The starting design was a 117-residue nanobody that sat against VapC20, an endonuclease that cuts 23S rRNA, using all three CDR loops and part of its framework.

Target: MNTKRLLLDTVFIQALLNRRDQYHFQSRAAFPMVREALEVWVTQAVLTEVGNALSGIDRSAAVQFIEQCYQTVNVRVVSVDRALLMRALRLYGSRQDKTWGLTDCISFAVMQEQGLLEALTADEHFVQAGYRALLLNP

Starting nanobody: QVQLQESGGGLVQPGGSLRLSCAASGFTIRNHALRWYRQAPGEEREFVAFISSSGDSINYADSVKGRFTISRDNGKNTLYLQMNSLKPEDTAVYFCVANLKGLQDSWGQGTQVTVSS

Co-folded model of the target and the binder:
């Protein structure tokens, strides 16, 4: 199936930019999906995590990737404003039964609002939230 | 060297039609999703239409849906935009766009479409 609209998660981007990551090969192989997609969504929270994670690994690659997200026509960078953060916090706080991070919950709030069903990630939390994790189930 | 070149723009009256072409050179379009964007003076570039590499997935901006048709001819290495029922608000420079490397887009130089009575 052709994936038209997808969300990028930290796990995918870290794996793409760090050749020592266990998912590096899978992320490189999946990257054409980003170019082929009609819409690619990513939050500023995810981009911030990528910047932090690559600080000691490849700071220049993080800068270049983040800047390109703002310049590429099919990529939508979502700002984390107060309304989005509060929606994510309500989900985060209400799921005492889960280990979902706040960044994941911000992504889930965006996916719900935009009707997104698929994410580029190997993070099982996306599956638990009812989404397809494309690095787990292509 | 990679190049995208748009043509077919011009001046047309409201309700008229134009067909835009985007000829690619230095690469084959067969394996690439292709897009049309437009930009009116003083405005940001606006999505118009999308066609996947296989041609099986097509999408339009709401403002052009039902009036514009995107198509590709891999044999001629050319992307098309058929624009019918043109309105003054369709006045813009039209660009074709391909992503050939990473997240970096390659743009044509654009062709002007002017819809005026």
């Amino acid at each position: 199936m052709n994936t038209k609209r997808l969300l990028l998660d930290t796990v995918f981007i870290q794996a793409l930019l760090n050749r020592r990551d266990q998912y590096h090969f899978q992320s490189r192989a999946a990257f054409p999906m980003v170019r082929e997609a009609l819409e690619v969504w990513v939050t500023q929270a995810v981009l911030t995590e990528v910047g932090n994670a690559l600080s000691g690994i490849d700071r220049s690659a993080a800068v270049q990737f983040i800047e390109q997200c703002y310049q590429t026509v099919n990529v939508r960078v979502v700002s984390v404003d107060r309304a989005l953060l509060m929606r994510a916090l309500r989900l985060y706080g209400s799921r005492q039964d889960k280990t979902w991070g706040l960044t994941d919950c911000i992504s889930f709030a965006v996916m719900q609002e935009q009707g997104l069903l698929e994410a580029l990630t190997a993070d099982e939390h996306f599956v638990q939230a009812g989404y397809r994790a494309l690095l787990l189930n292509p | 060297q990679v190049q995208l070149q748009e043509s077919g723009g011009g001046l047309v009256q409201p309700g008229g039609s134009l067909r835009l072409s985007c000829a690619a050179s230095g690469f084959t379009i067969r394996n690439h999703a292709l897009r049309w964007y437009r930009q009116a003076p003083g405005e940001e570039r606006e999505f118009v239409a999308f066609i996947s590499s296989s041609g099986d997935s097509i999408n339009y901006a709401d403002s052009v849906k039902g009036r514009f048709t995107i198509s590709r001819d891999n044999g001629k290495n050319t992307l098309y935009l058929q624009m019918n029922s043109l309105k003054p608000e369709d006045t813009a420079v039209y660009f074709c766009v391909a992503n050939l490397k990473g997240l970096q887009d390659s743009w044509g130089q654009g062709t002007q479409v002017t819809v005026s009575s």

Residues are numbered sequentially along each chain, not by an antibody scheme. No structure or effect on binding described here was measured; all came from computation.

The binder's CDR1 and CDR2 lay along target residues R35 to L38. CDR3 reached the helices carrying target F31, F65 and Q68 and the loop beginning at T72, while framework Y37 and W107 met target V73. Both chains had an R35, so the two need keeping apart. Each variant was made from the best design so far, called the reference, and compared with it.

The first variant was A33->N/R35->D/L103->D. In CDR1, A33 had made a backbone hydrogen bond to target E36, and binder R35 had hydrogen-bonded to the backbone of target R35 and A37. In CDR3, L103 had nestled among target F31, F65, Q68 and T72. Predicted affinity fell steeply, and the starting design remained the reference. The model could not place the variant reliably. Reversing one charge and putting another in a largely hydrophobic patch could each have been costly.

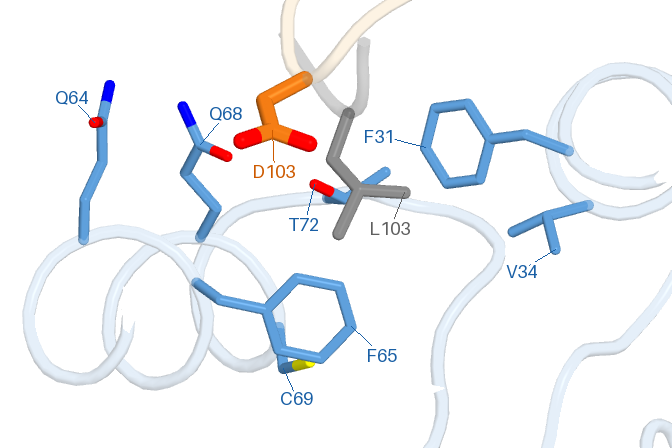
L103->D overlaid on the reference pose near target F31, F65, Q68 and T72, with the old side chain gray, the new one orange and target residues blue. Only one of the repeated predictions is pictured each time, with dashes for its possible hydrogen bonds; the text follows the consensus of the predictions, so the two can differ.

D105->G changed a CDR3 residue that had rested against target T72 and hydrogen-bonded to the backbone of V73. The modeling suggested much looser binding, and the mutation was dropped. No dependable pose emerged. Glycine has no side chain to make those contacts, and it may also have left the loop too flexible.

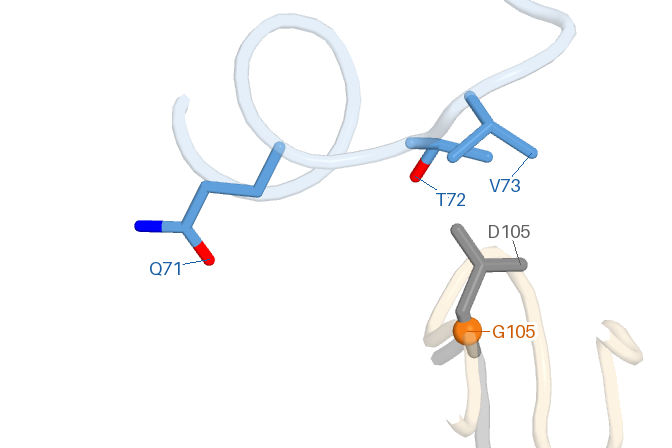
D105->G beside target Q71, T72 and V73.

N99->W replaced a CDR3 residue that had leaned on target R35. The predicted hold on the target was far looser, so the reference stood. Tryptophan reached both target R35 and N74, but the binder's A33 lost its hydrogen bond to E36 and its F50 lost touch with A37. The bulky ring probably crowded the interface: an added contact need not be a net gain.

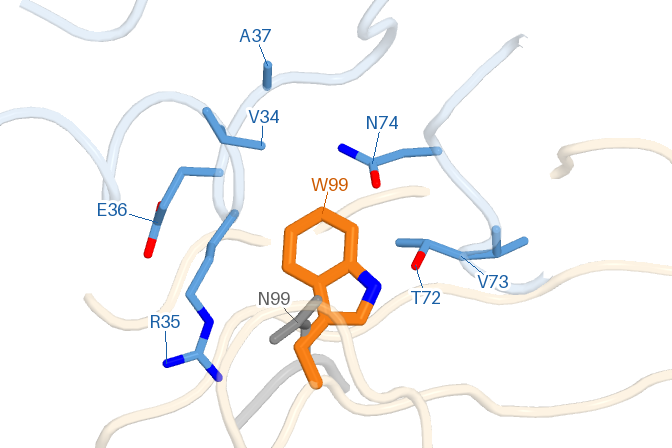
N99->W near target R35, E36 and N74.

G102->L/L103->Y altered neighbors in CDR3. G102 had only grazed target F31 and R35, while L103 had occupied the patch between F31 and F65. Computed affinity dropped sharply, and neither mutation was kept. With no trustworthy pose, one could only infer that the enlarged side chains did not fit, or that the loop needed glycine's freedom to turn.

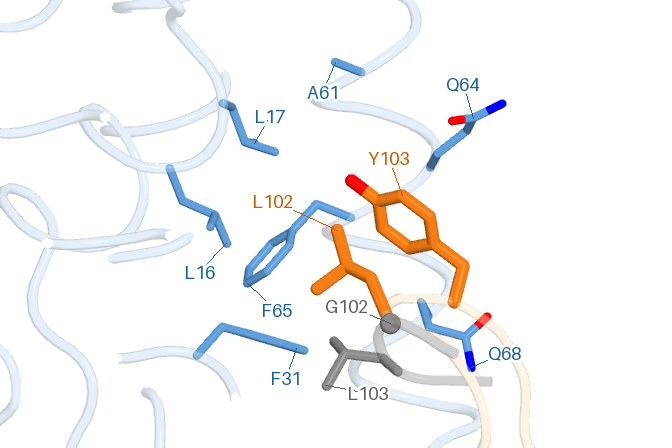
G102->L/L103->Y near target F31, Q64, F65 and Q68.

S57->Y/L103->S paired a CDR2 position, which had brushed target N2 and K4, with the leucine lodged against F31 and F65. The model pointed to greatly weakened binding, and the reference was unchanged. The variant's placement was uncertain. Serine would have left the hydrophobic patch mostly empty, though the tyrosine may have contributed too.

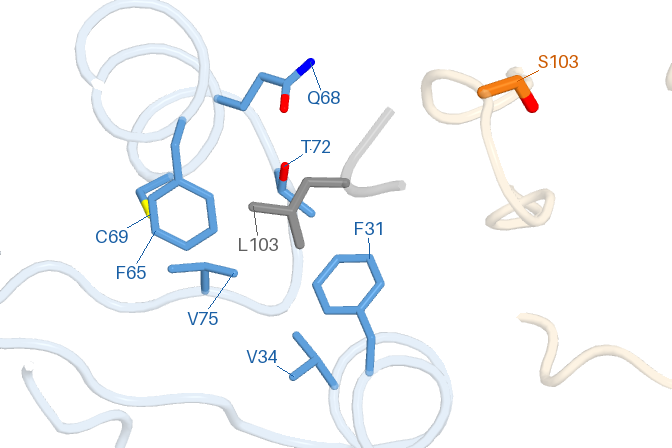
L103->S overlaid on the reference pose among target F31, F65, Q68 and T72.

R35->S/S57->R removed the binder arginine that had bonded to the target backbone and touched N74, and replaced the serine near target N2 and K4. The expected grip was much looser, and both mutations were discarded. Again the model settled on no reliable arrangement. Serine was probably too short to reach that backbone, and R57 might have been repelled by target K4.

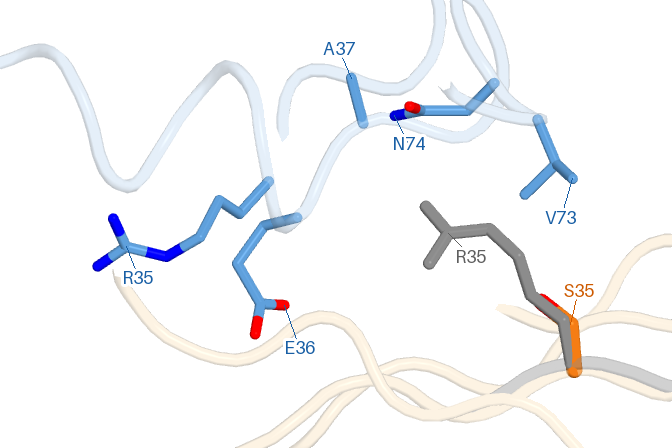
Binder R35->S overlaid on the reference pose near target R35, A37 and N74.

S52->P/S57->D changed two CDR2 serines at the rim, S52 just within reach of target E36 and S57 skimming N2 and K4. Predicted affinity increased, and this variant became the reference. P52 still only brushed E36, and D57 lay lightly against M1, N2 and K4, so direct contacts explained little. A negative charge near the target's amino terminus and K4 may have helped, or proline may have stiffened the loop.

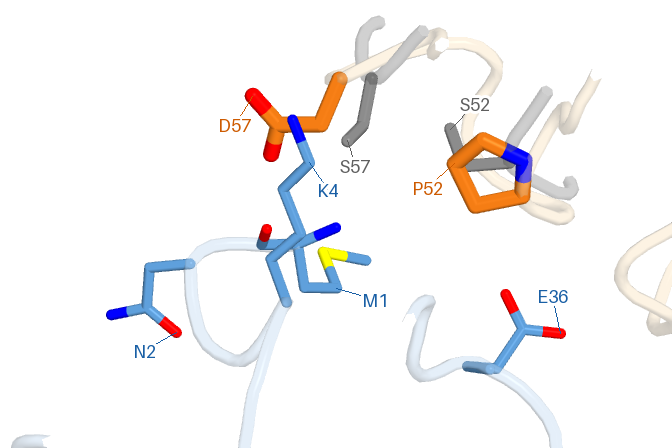
S52->P/S57->D near target M1, N2, K4 and E36.

Q104->L replaced a CDR3 residue in marginal contact with target Q68 and T72. The modeled complex suggested essentially unchanged binding, so Q104 stayed. Leucine settled against Q68, and binder N99 gained a hydrogen bond to target R35. Neither brought a clear benefit, perhaps because position 104 was too peripheral to bury much surface.

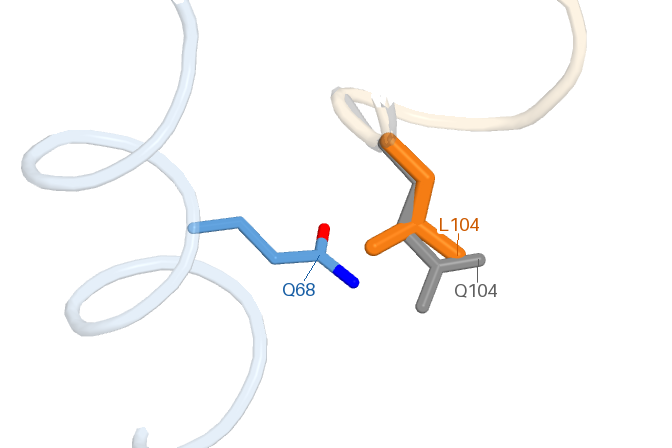
Q104->L beside target Q68.

P52->A/L103->I changed the proline at the edge of target E36 and the leucine that now touched C69 as well as F31, F65, Q68 and T72. The predicted hold was far looser, and the reference was retained. No credible pose was found. Isoleucine is about as hydrophobic as leucine but branches closer to the backbone, so shape may have mattered, although the alanine could not be ruled out.

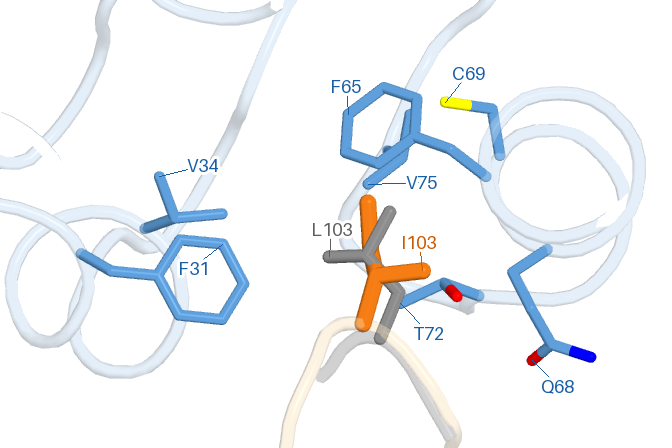
L103->I among target F31, F65, Q68, C69 and T72.

P52->S/N99->S/D105->Q restored the serine near target E36 and changed two CDR3 residues: N99, which had lain against target R35, and D105, which had engaged T72 and the V73 backbone. Computed affinity rose, and all three mutations entered the reference. The longer Q105 kept aspartate's contacts and added a hydrogen bond to N74, while S99 still touched target R35. Elsewhere, binder D57 met N2 and F50 shifted from A37 toward E36, while A33 lost its bond to E36. The N74 bond was a plausible source of the gain, but it was not tested alone. Proline at 52 was evidently dispensable here.

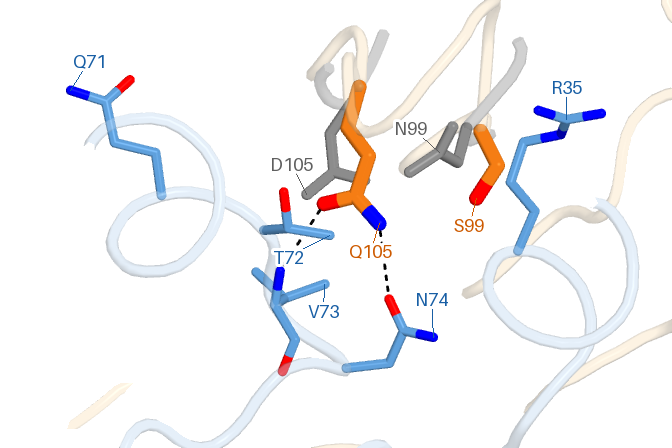
N99->S/D105->Q near target R35, T72, V73 and N74.

N59->W enlarged a CDR2 residue that had touched only target L38. The modeled complex indicated tighter binding, and the variant became the reference. Tryptophan spread across K4, A37 and L38. Its broad ring probably buried nonpolar surface, including the hydrocarbon stem of the lysine, that asparagine had left exposed.

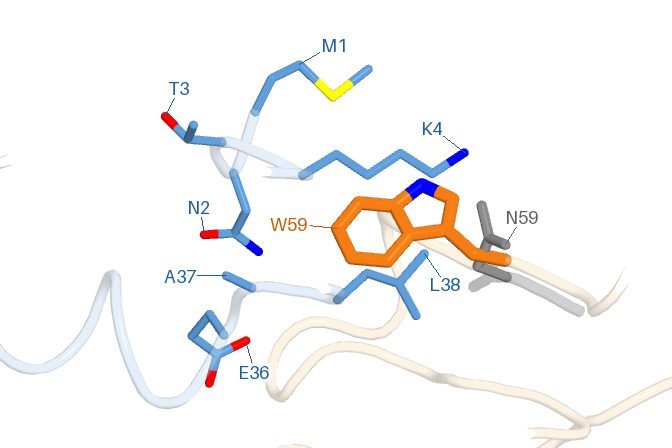
N59->W against target K4, A37 and L38.

F50->L/L100->P changed a CDR2 ring that had rested on target E36 and a CDR3 residue whose backbone had hydrogen-bonded to target R35. The computed hold was much looser, and neither mutation was carried forward. L50 touched L38 instead, and P100 made no consistent contact. Binder G102 lost its bond to target R35, D57 its bond to the N2 backbone, and W59 its contact with A37. Proline lacks a backbone NH and may have distorted CDR3, while the smaller L50 may have unsettled CDR2.

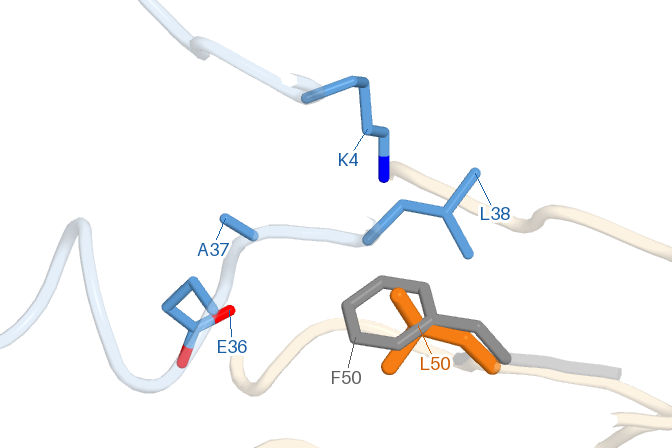
F50->L near target K4, E36, A37 and L38.

D57->L replaced the CDR2 aspartate that by then hydrogen-bonded to both the backbone and side chain of target N2. Predicted affinity decreased greatly, so D57 stayed. The model could not position this variant with confidence. Leucine is similar in size but has no charge or hydrogen-bonding side chain, which suggested that this site wanted polarity.

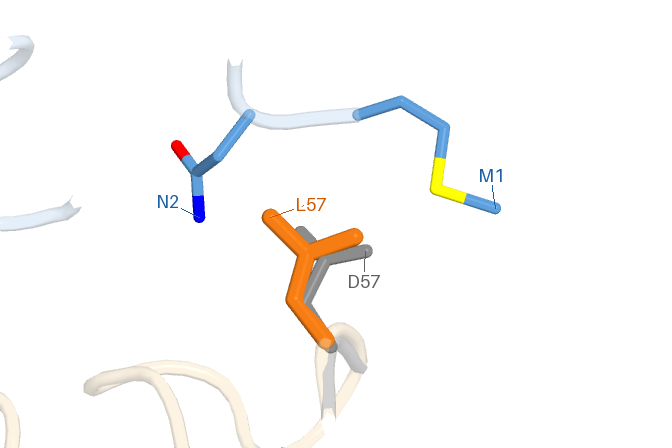
D57->L overlaid on the reference pose beside target M1 and N2.

F50->W enlarged the CDR2 ring lying against target E36. The model suggested looser binding, and F50 was kept. Tryptophan reached K4 and L38 and hydrogen-bonded to the E36 backbone, and binder Y37 regained a bond to the V73 backbone. However, W59 lost K4 and A37, and D57 lost its bond to the N2 backbone. The two tryptophans seemed to compete for the same surface.

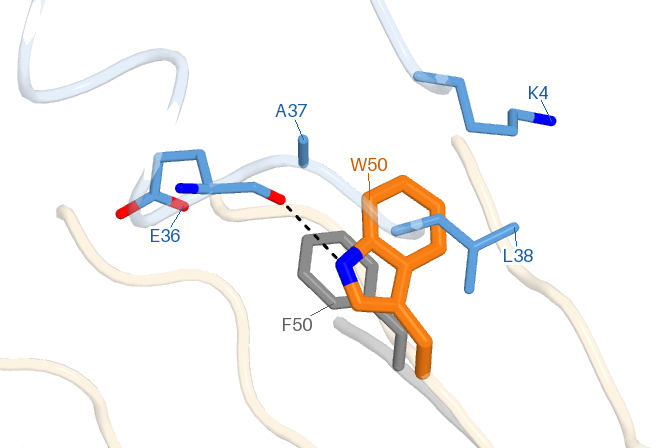
F50->W near target K4, E36, A37 and L38.

S99->K/K101->N/G102->D changed three CDR3 residues around target R35: S99 had lain against it, K101 had grazed it, and G102 had bonded to it through its backbone. The expected hold was far looser, and the reference stood. No reliable pose was obtained. Lysine would have brought bulk and like charge beside the arginine, and losing glycine may have strained the loop, but the effects could not be separated.

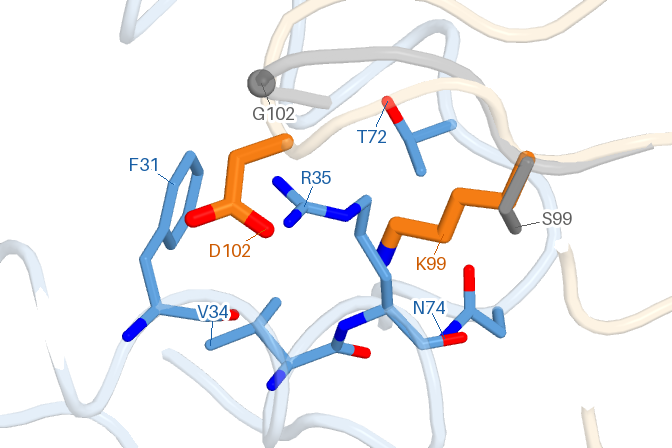
S99->K/G102->D overlaid on the reference pose near target F31, R35 and N74.

The best design overall was therefore the one reached with N59->W, which differed from the start by S57->D/N59->W/N99->S/D105->Q. It was predicted to bind far better than the start, with a confidently modeled interface.

Final nanobody: QVQLQESGGGLVQPGGSLRLSCAASGFTIRNHALRWYRQAPGEEREFVAFISSSGDDIWYADSVKGRFTISRDNGKNTLYLQMNSLKPEDTAVYFCVASLKGLQQSWGQGTQVTVSS

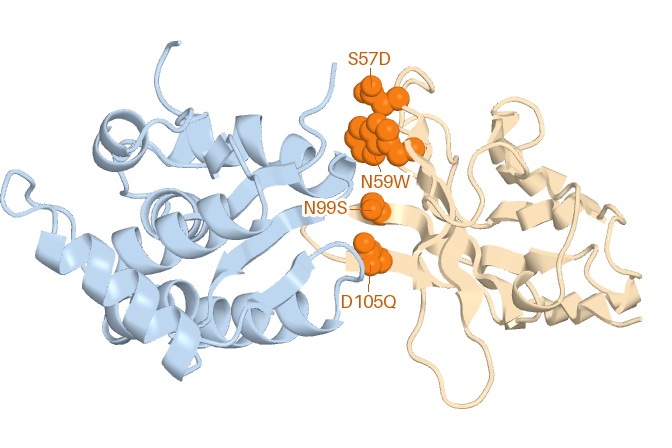
The whole final complex, with the target pale blue, the binder pale orange and side chains that differ from the start as orange spheres.

In CDR3, the predictions favored leucine at 103 for the target's F31/F65 patch, and a polar side chain at 105, glutamine in the best design, to reach the V73 backbone and N74. Around target R35 they favored a small residue at 99 and intact backbone hydrogen bonds from L100 and G102. In CDR2 they favored aspartate at 57 for target N2, tryptophan at 59 over K4, A37 and L38, and phenylalanine at 50 against E36. Binder R35 bonded to the target backbone and S53 to E36, while framework Y37, F47 and W107 covered target V73 and L38. S53 and these aromatics were never varied.

The clearest things to avoid, each predicted from a single mutation, were glycine at 105, leucine at 57, and tryptophan at 99 or at 50 beside W59. Every variant replacing binder R35, L100, G102 or L103 was also predicted to bind far worse, though always with other mutations present. Overall, the predictions favored keeping that core intact, matching polar sites with polar side chains, and adding bulk only where it displaced no neighbor.